# Minibinder variants against a microsporidian NCB1-like repressor

The target was a class 2 transcriptional repressor from Microsporidia, similar to yeast NCB1.

Target sequence: MPKQESQKKKLTRFPISRLKRIMQLNEDIGKIGASVPVVASKAIEMFLTEIVGLTLKEARKKSSSRMSSEFIIRATESDPKFAFLKNMEQFKNRE

Starting minibinder: SSPLARGLENALEDLDTGRFTVSPATKRRYKRRIDEKYPDLSRDEKAAALVVLIVLAAAGGDVPDEDIDHVVSIAERLRQ

Modelled complex:
Amino acid sequence: MPKQESQKKKLTRFPISRLKRIMQLNEDIGKIGASVPVVASKAIEMFLTEIVGLTLKEARKKSSSRMSSEFIIRATESDPKFAFLKNMEQFKNRE
Amino acid sequence: SSPLARGLENALEDLDTGRFTVSPATKRRYKRRIDEKYPDLSRDEKAAALVVLIVLAAAGGDVPDEDIDHVVSIAERLRQ
Repeated sequence: MPKQESQKKKLTRFPISRLKRIMQLNEDIGKIGASVPVVASKAIEMFLTEIVGLTLKEARKKSSSRMSSEFIIRATESDPKFAFLKNMEQFKNRE
Repeated sequence: SSPLARGLENALEDLDTGRFTVSPATKRRYKRRIDEKYPDLSRDEKAAALVVLIVLAAAGGDVPDEDIDHVVSIAERLRQ
């Protein structure tokens, strides 16, 4: 039975319509070409790919294949580019 | 889905519903940094970087100046 690599090669594509509404709610953005929500969606996906890779690196140090909150927090602590993510809502319960 | 994906989906919902907003001063700071450091980006690329910063601010709180550069570098790689 062929086993395709089951890791998602890209995270969920962010909804273009939602990004358009967000842009409209933030009038400082101004007039925006039709490609801007698509470009922003791709950039967010690339950003998530980077933090996912760091999280997996932390998990492998503990011989784990799961992306639990513990490893996400370790990744954000190990790379200052991602330190601001430690304040995400699901992490706030942790004090 | 992962806690990262959930956090980002929650941030998108908060922005979409108006439950969270980025202050005009913060948006001006993001835009100023993009304009100063990345003058060669097109108007649409700068707008995309700003939208990304707004989403990330909703997900994780204010993005400091040094992290703005990382976000913009991702958008810059999309130019190719």

All structures and binding effects described here were predicted by computation, and none was measured experimentally.

## Polar edges of the site

The complex between the target and the K27E variant was predicted to hold less tightly than that of the starting design, the first baseline. Lys27, in binder helix 2, had formed a hydrogen bond to target Asn26 and a salt bridge with target Asp28. The glutamate could not be placed reliably, though repulsion from Asp28 was a plausible cause of the loss. Lys27 stayed.

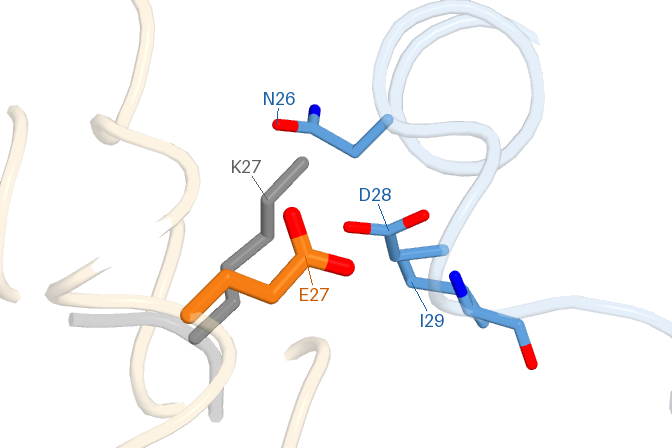
K27E near target Asn26, Asp28 and Ile29, with the old side chain gray, the new one orange and target residues blue. In every panel, a dashed line is a polar contact in that particular model; some don't hold up in repeat predictions, and the text doesn't count them.

The effect of F20R on predicted target engagement was a large improvement. Phe20, in a binder loop, had no consistent partner, whereas arginine formed a salt bridge with target Glu89. Binder Val51 and Ile54 also gained contact with target Ile29, while a few other contacts lapsed, so the benefit may have extended beyond the charge pair. F20R entered the baseline.

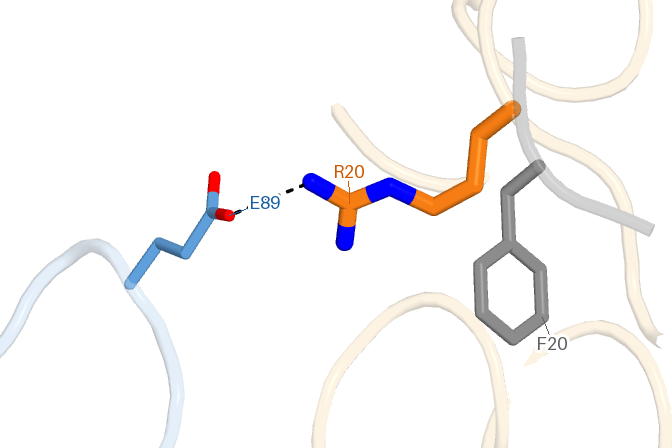
F20R beside target Glu89.

## The hydrophobic face

Carrying L56R, the binder was predicted to be far weaker than the baseline. Leu56, in binder helix 3, had rested against target Phe47 and Phe84. Arginine kept only Phe84, which in turn lost contact with binder Val63 and Pro64. A charge was probably costly to bury in this aromatic patch, and leucine was retained.

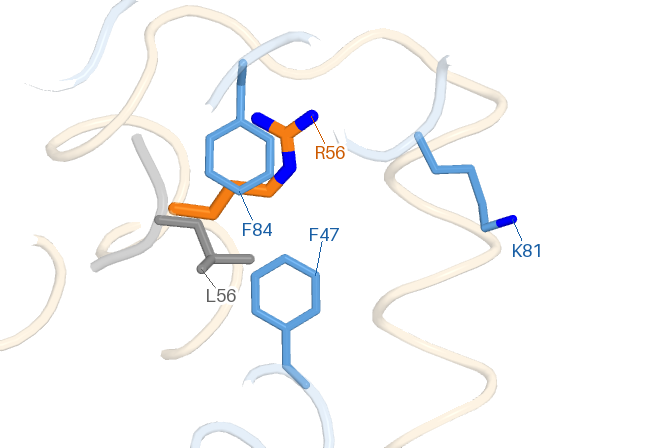
L56R with target Phe47, Lys81 and Phe84.

With V51L/H70N in place, the modelled binder underperformed the baseline. In helix 3, Leu51 kept valine's contacts with target Met23 and Ile29 and added Leu19, Ile22 and Ala40. In helix 4, Asn70 gave up histidine's packing against target Phe47 and its hydrogen bond to target Glu50, bonding instead to the target backbone at Pro80. Those losses may have outweighed the added packing, but the two effects were not separated. The pair was dropped.

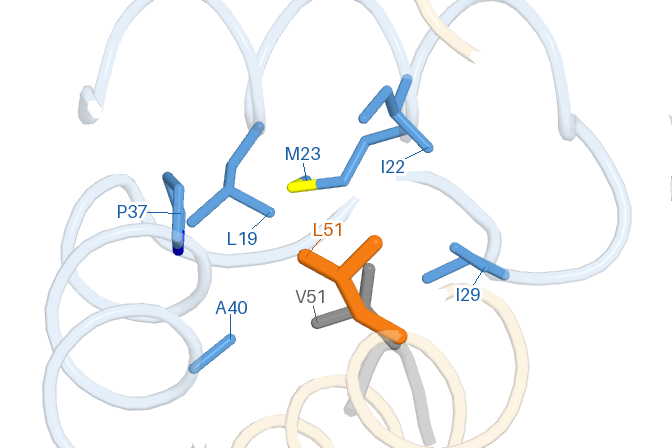
V51L among target Leu19, Ile22, Met23, Ile29 and Ala40.

The L4F complex was computed to be about as tight as the baseline's. Leu4, in binder helix 1, had touched target Ile51, Val52 and Ile72. Phenylalanine lost Val52 but reached target Leu48, Met67, Thr76 and Phe91. This broader contact brought no evident gain, suggesting that leucine already served the patch adequately. Leu4 stayed.

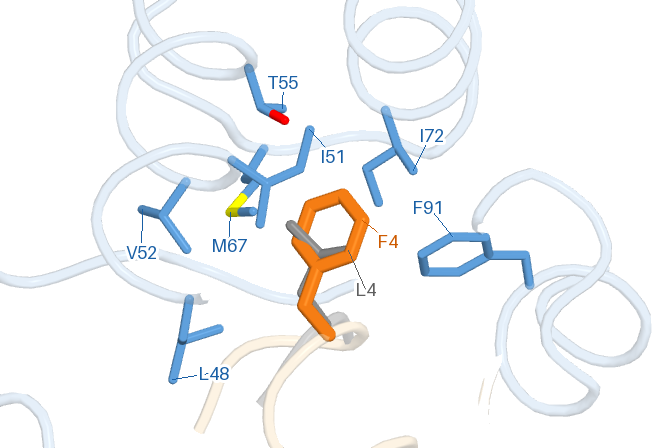
L4F among target Leu48, Ile51, Val52, Met67, Ile72 and Phe91.

V63W sharply reduced predicted engagement. Val63, in the loop before binder helix 4, had leaned on target Phe84, and tryptophan reached target Phe47 as well. However, binder Pro64 and Asp67 both came away from Phe84. The bulky indole may have crowded its neighbors off that ring, and the replacement was discarded.

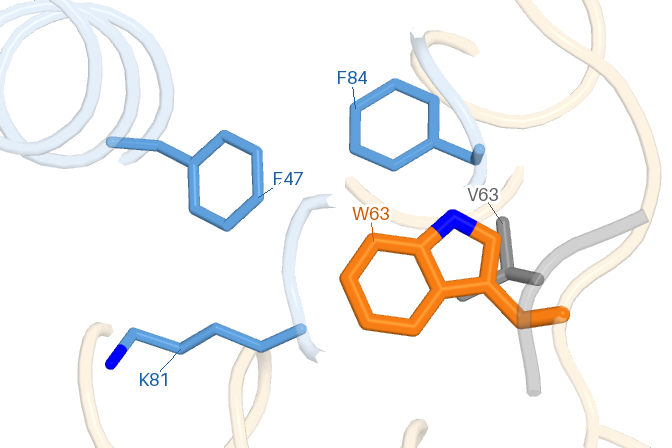
V63W with target Phe47, Lys81 and Phe84.

## Helix 3 and the target loop around Ile32

Carrying A47E, the binder was expected to bind much more weakly than the baseline. Its Ala47 had only grazed target Ile29, Ile32 and Val36. Glutamate settled against Val36, while binder Asp44 traded its hydrogen bond to the target's Gly33 backbone for one to Ser35. A carboxylate was probably unfavorable on this nonpolar surface, especially a helical turn from Asp44. Alanine was kept.

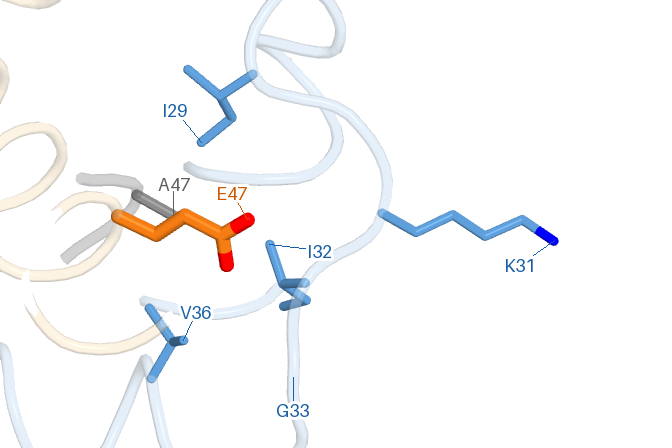
A47E near target Ile29, Ile32, Gly33 and Val36.

With S2N/V51L in place, the binder was predicted to outbind the baseline. Near its N-terminus, Ser2 had contacted target Met67, which asparagine only brushed. Binder Leu51 again spread across target Leu19, Ile22, Met23, Ile29 and Ala40. Fuller occupation of this hydrophobic pocket was the likelier explanation, and would point to H70N as the earlier liability, although V51L was never tested alone. Both S2N and V51L joined the baseline.

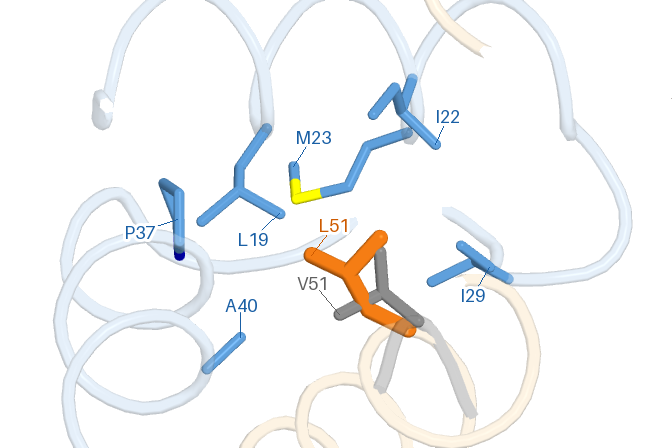
V51L with target Leu19, Ile22, Met23, Ile29 and Ala40.

The modelled A47Y complex held about as tightly as the new baseline. Tyrosine kept alanine's contacts with target Ile32 and Val36 and extended to Met23 and Ile29, while binder Leu51 lost Ile29. Tolerance of so large a ring suggested that glutamate's problem here had been charge more than size. A47Y was not carried forward.

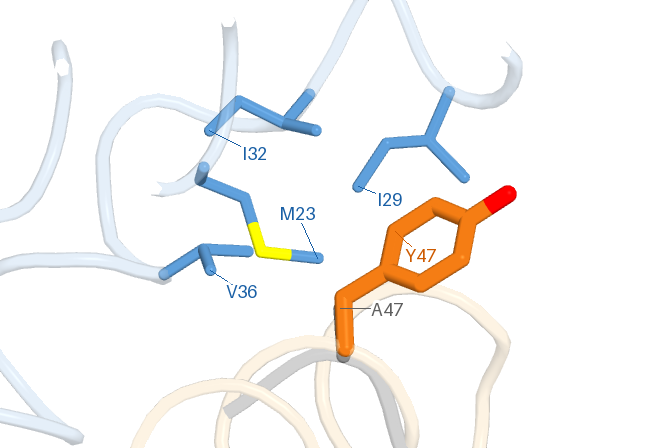
A47Y among target Met23, Ile29, Ile32 and Val36.

## Helix 1 and the surface around target Phe14

After D16E, predicted engagement was comparable to the baseline. Either acid at this binder position formed salt bridges with target Arg18 and Arg21, whose flexible side chains presumably accommodated the extra methylene. Asp16 stayed.

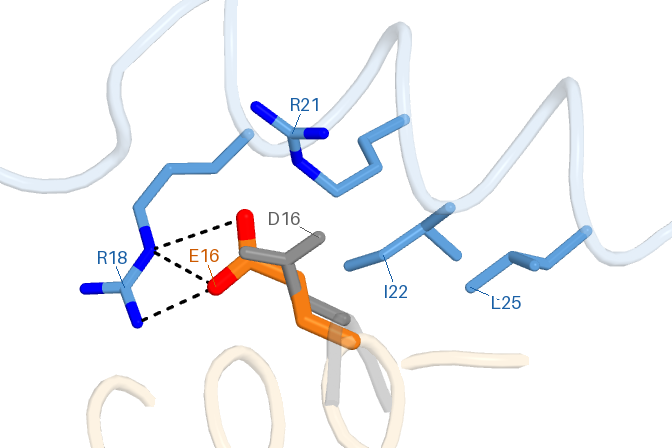
D16E beside target Arg18 and Arg21.

Carrying L12A, the binder was about unchanged in computed affinity. Its Leu12 had touched target Phe14, Arg18, Leu19 and Ile22, and alanine retained only Phe14 and Arg18. Binder Glu13 gained contact with Arg18, but the contacts did not clearly explain why the lost packing was tolerated. Leucine was kept.

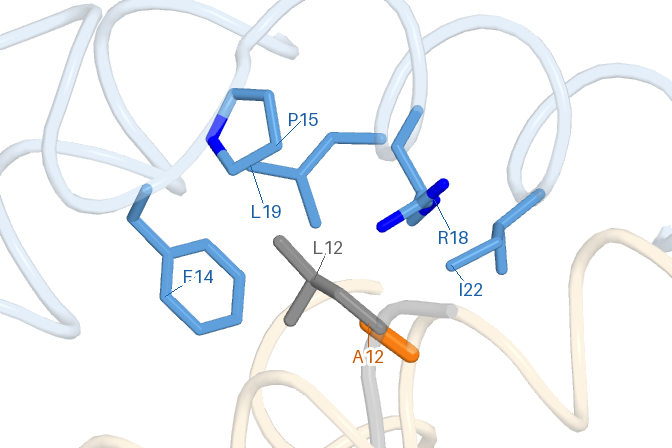
L12A with target Phe14, Arg18, Leu19 and Ile22.

With L8G/L15M in place, predicted binding fell far below the baseline. Binder Leu8 had nestled against target Phe14 and Leu48, whereas glycine made almost no contact. Binder Met15 preserved leucine's contact with target Ile22. Glycine both removes a hydrophobic side chain and tends to destabilize helices, making L8G the more likely cause, though the pairing left this unproven. Neither replacement was kept.

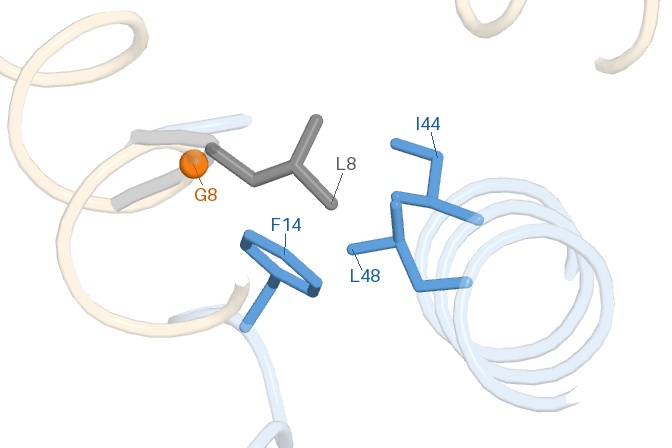
L8G near target Phe14, Ile44 and Leu48.

The E9N complex was predicted to be roughly as tight as the baseline's. Binder Glu9 had lain against target Arg13 and Phe14. Asparagine kept Phe14 and hydrogen-bonded to the Arg13 backbone, so a negative charge seemed dispensable here. The baseline was unchanged.

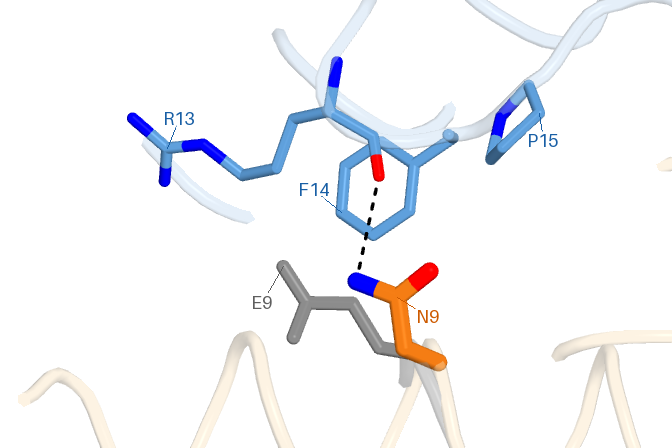
E9N beside target Arg13, Phe14 and Pro15.

## The surface around target Phe84

The effect of G60I on modelled engagement was a large reduction. Gly60, late in binder helix 3, had just skirted target Phe84, Asn87 and Met88. Isoleucine pressed against Phe84 and Met88, but the hydrogen bond from the binder's Pro3 backbone to target Gln90 disappeared, as did contact between binder Asp67 and target Lys81. These changes did not readily explain so large a drop; a branched side chain may have strained the helix end. Gly60 stayed.

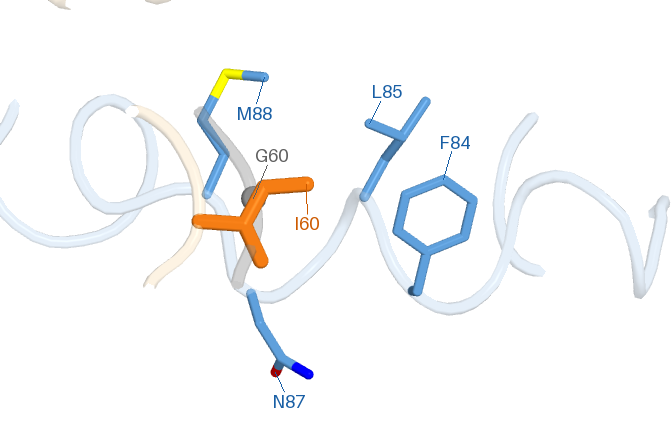
G60I with target Phe84, Leu85, Asn87 and Met88.

Carrying R20V/L56F, the binder was expected to be weaker than the baseline. Valine removed the loop's salt bridge with target Glu89. Binder Phe56 kept target Phe47 and Phe84 and added Leu85, while binder Pro64 lost Phe84. The missing charge pair fitted the earlier F20R result, but crowding by the larger ring could also have contributed. Both were dropped.

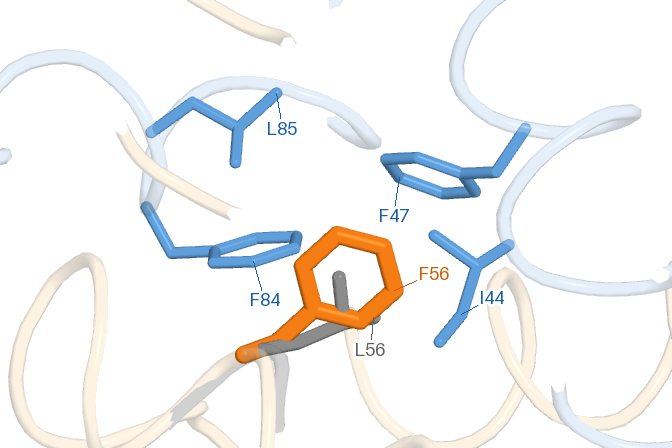
L56F among target Ile44, Phe47, Phe84 and Leu85.

With D67G in place, the binder surpassed the baseline in predicted binding. Asp67, in binder helix 4, had contacted target Lys81 and Phe84, while glycine scarcely reached Lys81. Binder Glu66 now met target Pro80 and Lys81, and binder His70 added packing against target Glu50. Removing a carboxylate beside an aromatic ring may have let the helix seat better, although some helix 1 contacts were lost. D67G was retained.

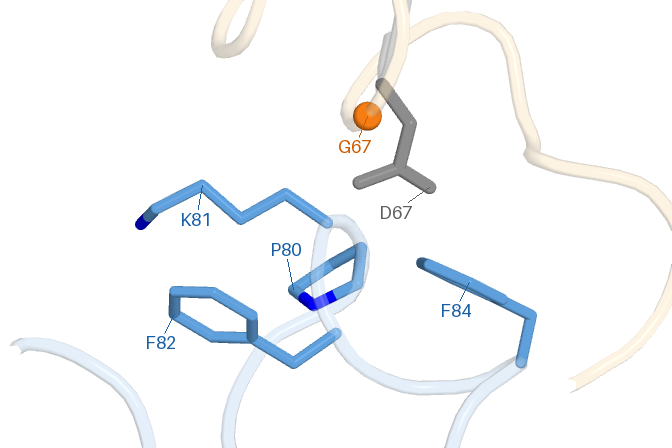
D67G near target Pro80, Lys81, Phe82 and Phe84.

## The whole interface

The best design overall carried S2N/F20R/V51L/D67G. It was predicted to bind far better than the start, with a confidently modelled interface.

Final sequence: SNPLARGLENALEDLDTGRRTVSPATKRRYKRRIDEKYPDLSRDEKAAALLVLIVLAAAGGDVPDEGIDHVVSIAERLRQ

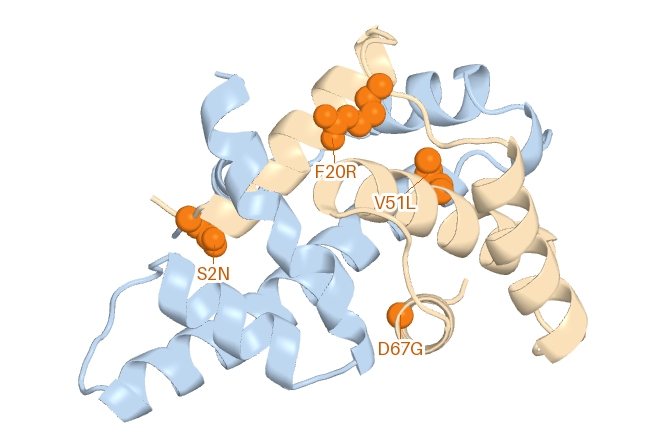
The final complex, with the target pale blue, the binder pale orange and side chains that differ from the start as orange spheres.

The predictions favored a hydrophobic core of moderately sized binder side chains: Leu8 against target Phe14 and Leu48, Leu56 against target Phe47 and Phe84, and Val63 beside Phe84. Binder Leu51 suited the pocket around target Met23, though its support, like that for Leu8, came from paired replacements. Binder Ile74 and Leu78 covered target Ala43 and Met46 but were never varied.

Around that core, the favored designs matched the target's polar groups, with binder Lys27 opposite Asp28, an acid at binder position 16 opposite Arg18 and Arg21, and binder His70 bonded to Glu50. Arginine was preferred at binder position 20, although its salt bridge to target Glu89 was not among the final model's steady contacts.

Glycine was favored at binder positions 60 and 67, while positions 4, 9 and 12 tolerated the replacements tried. The predictions argued against an acid at 27 or 47, arginine at 56, added bulk at 60 or 63 and, probably, glycine at 8. Extra contact alone did not reliably improve predicted binding.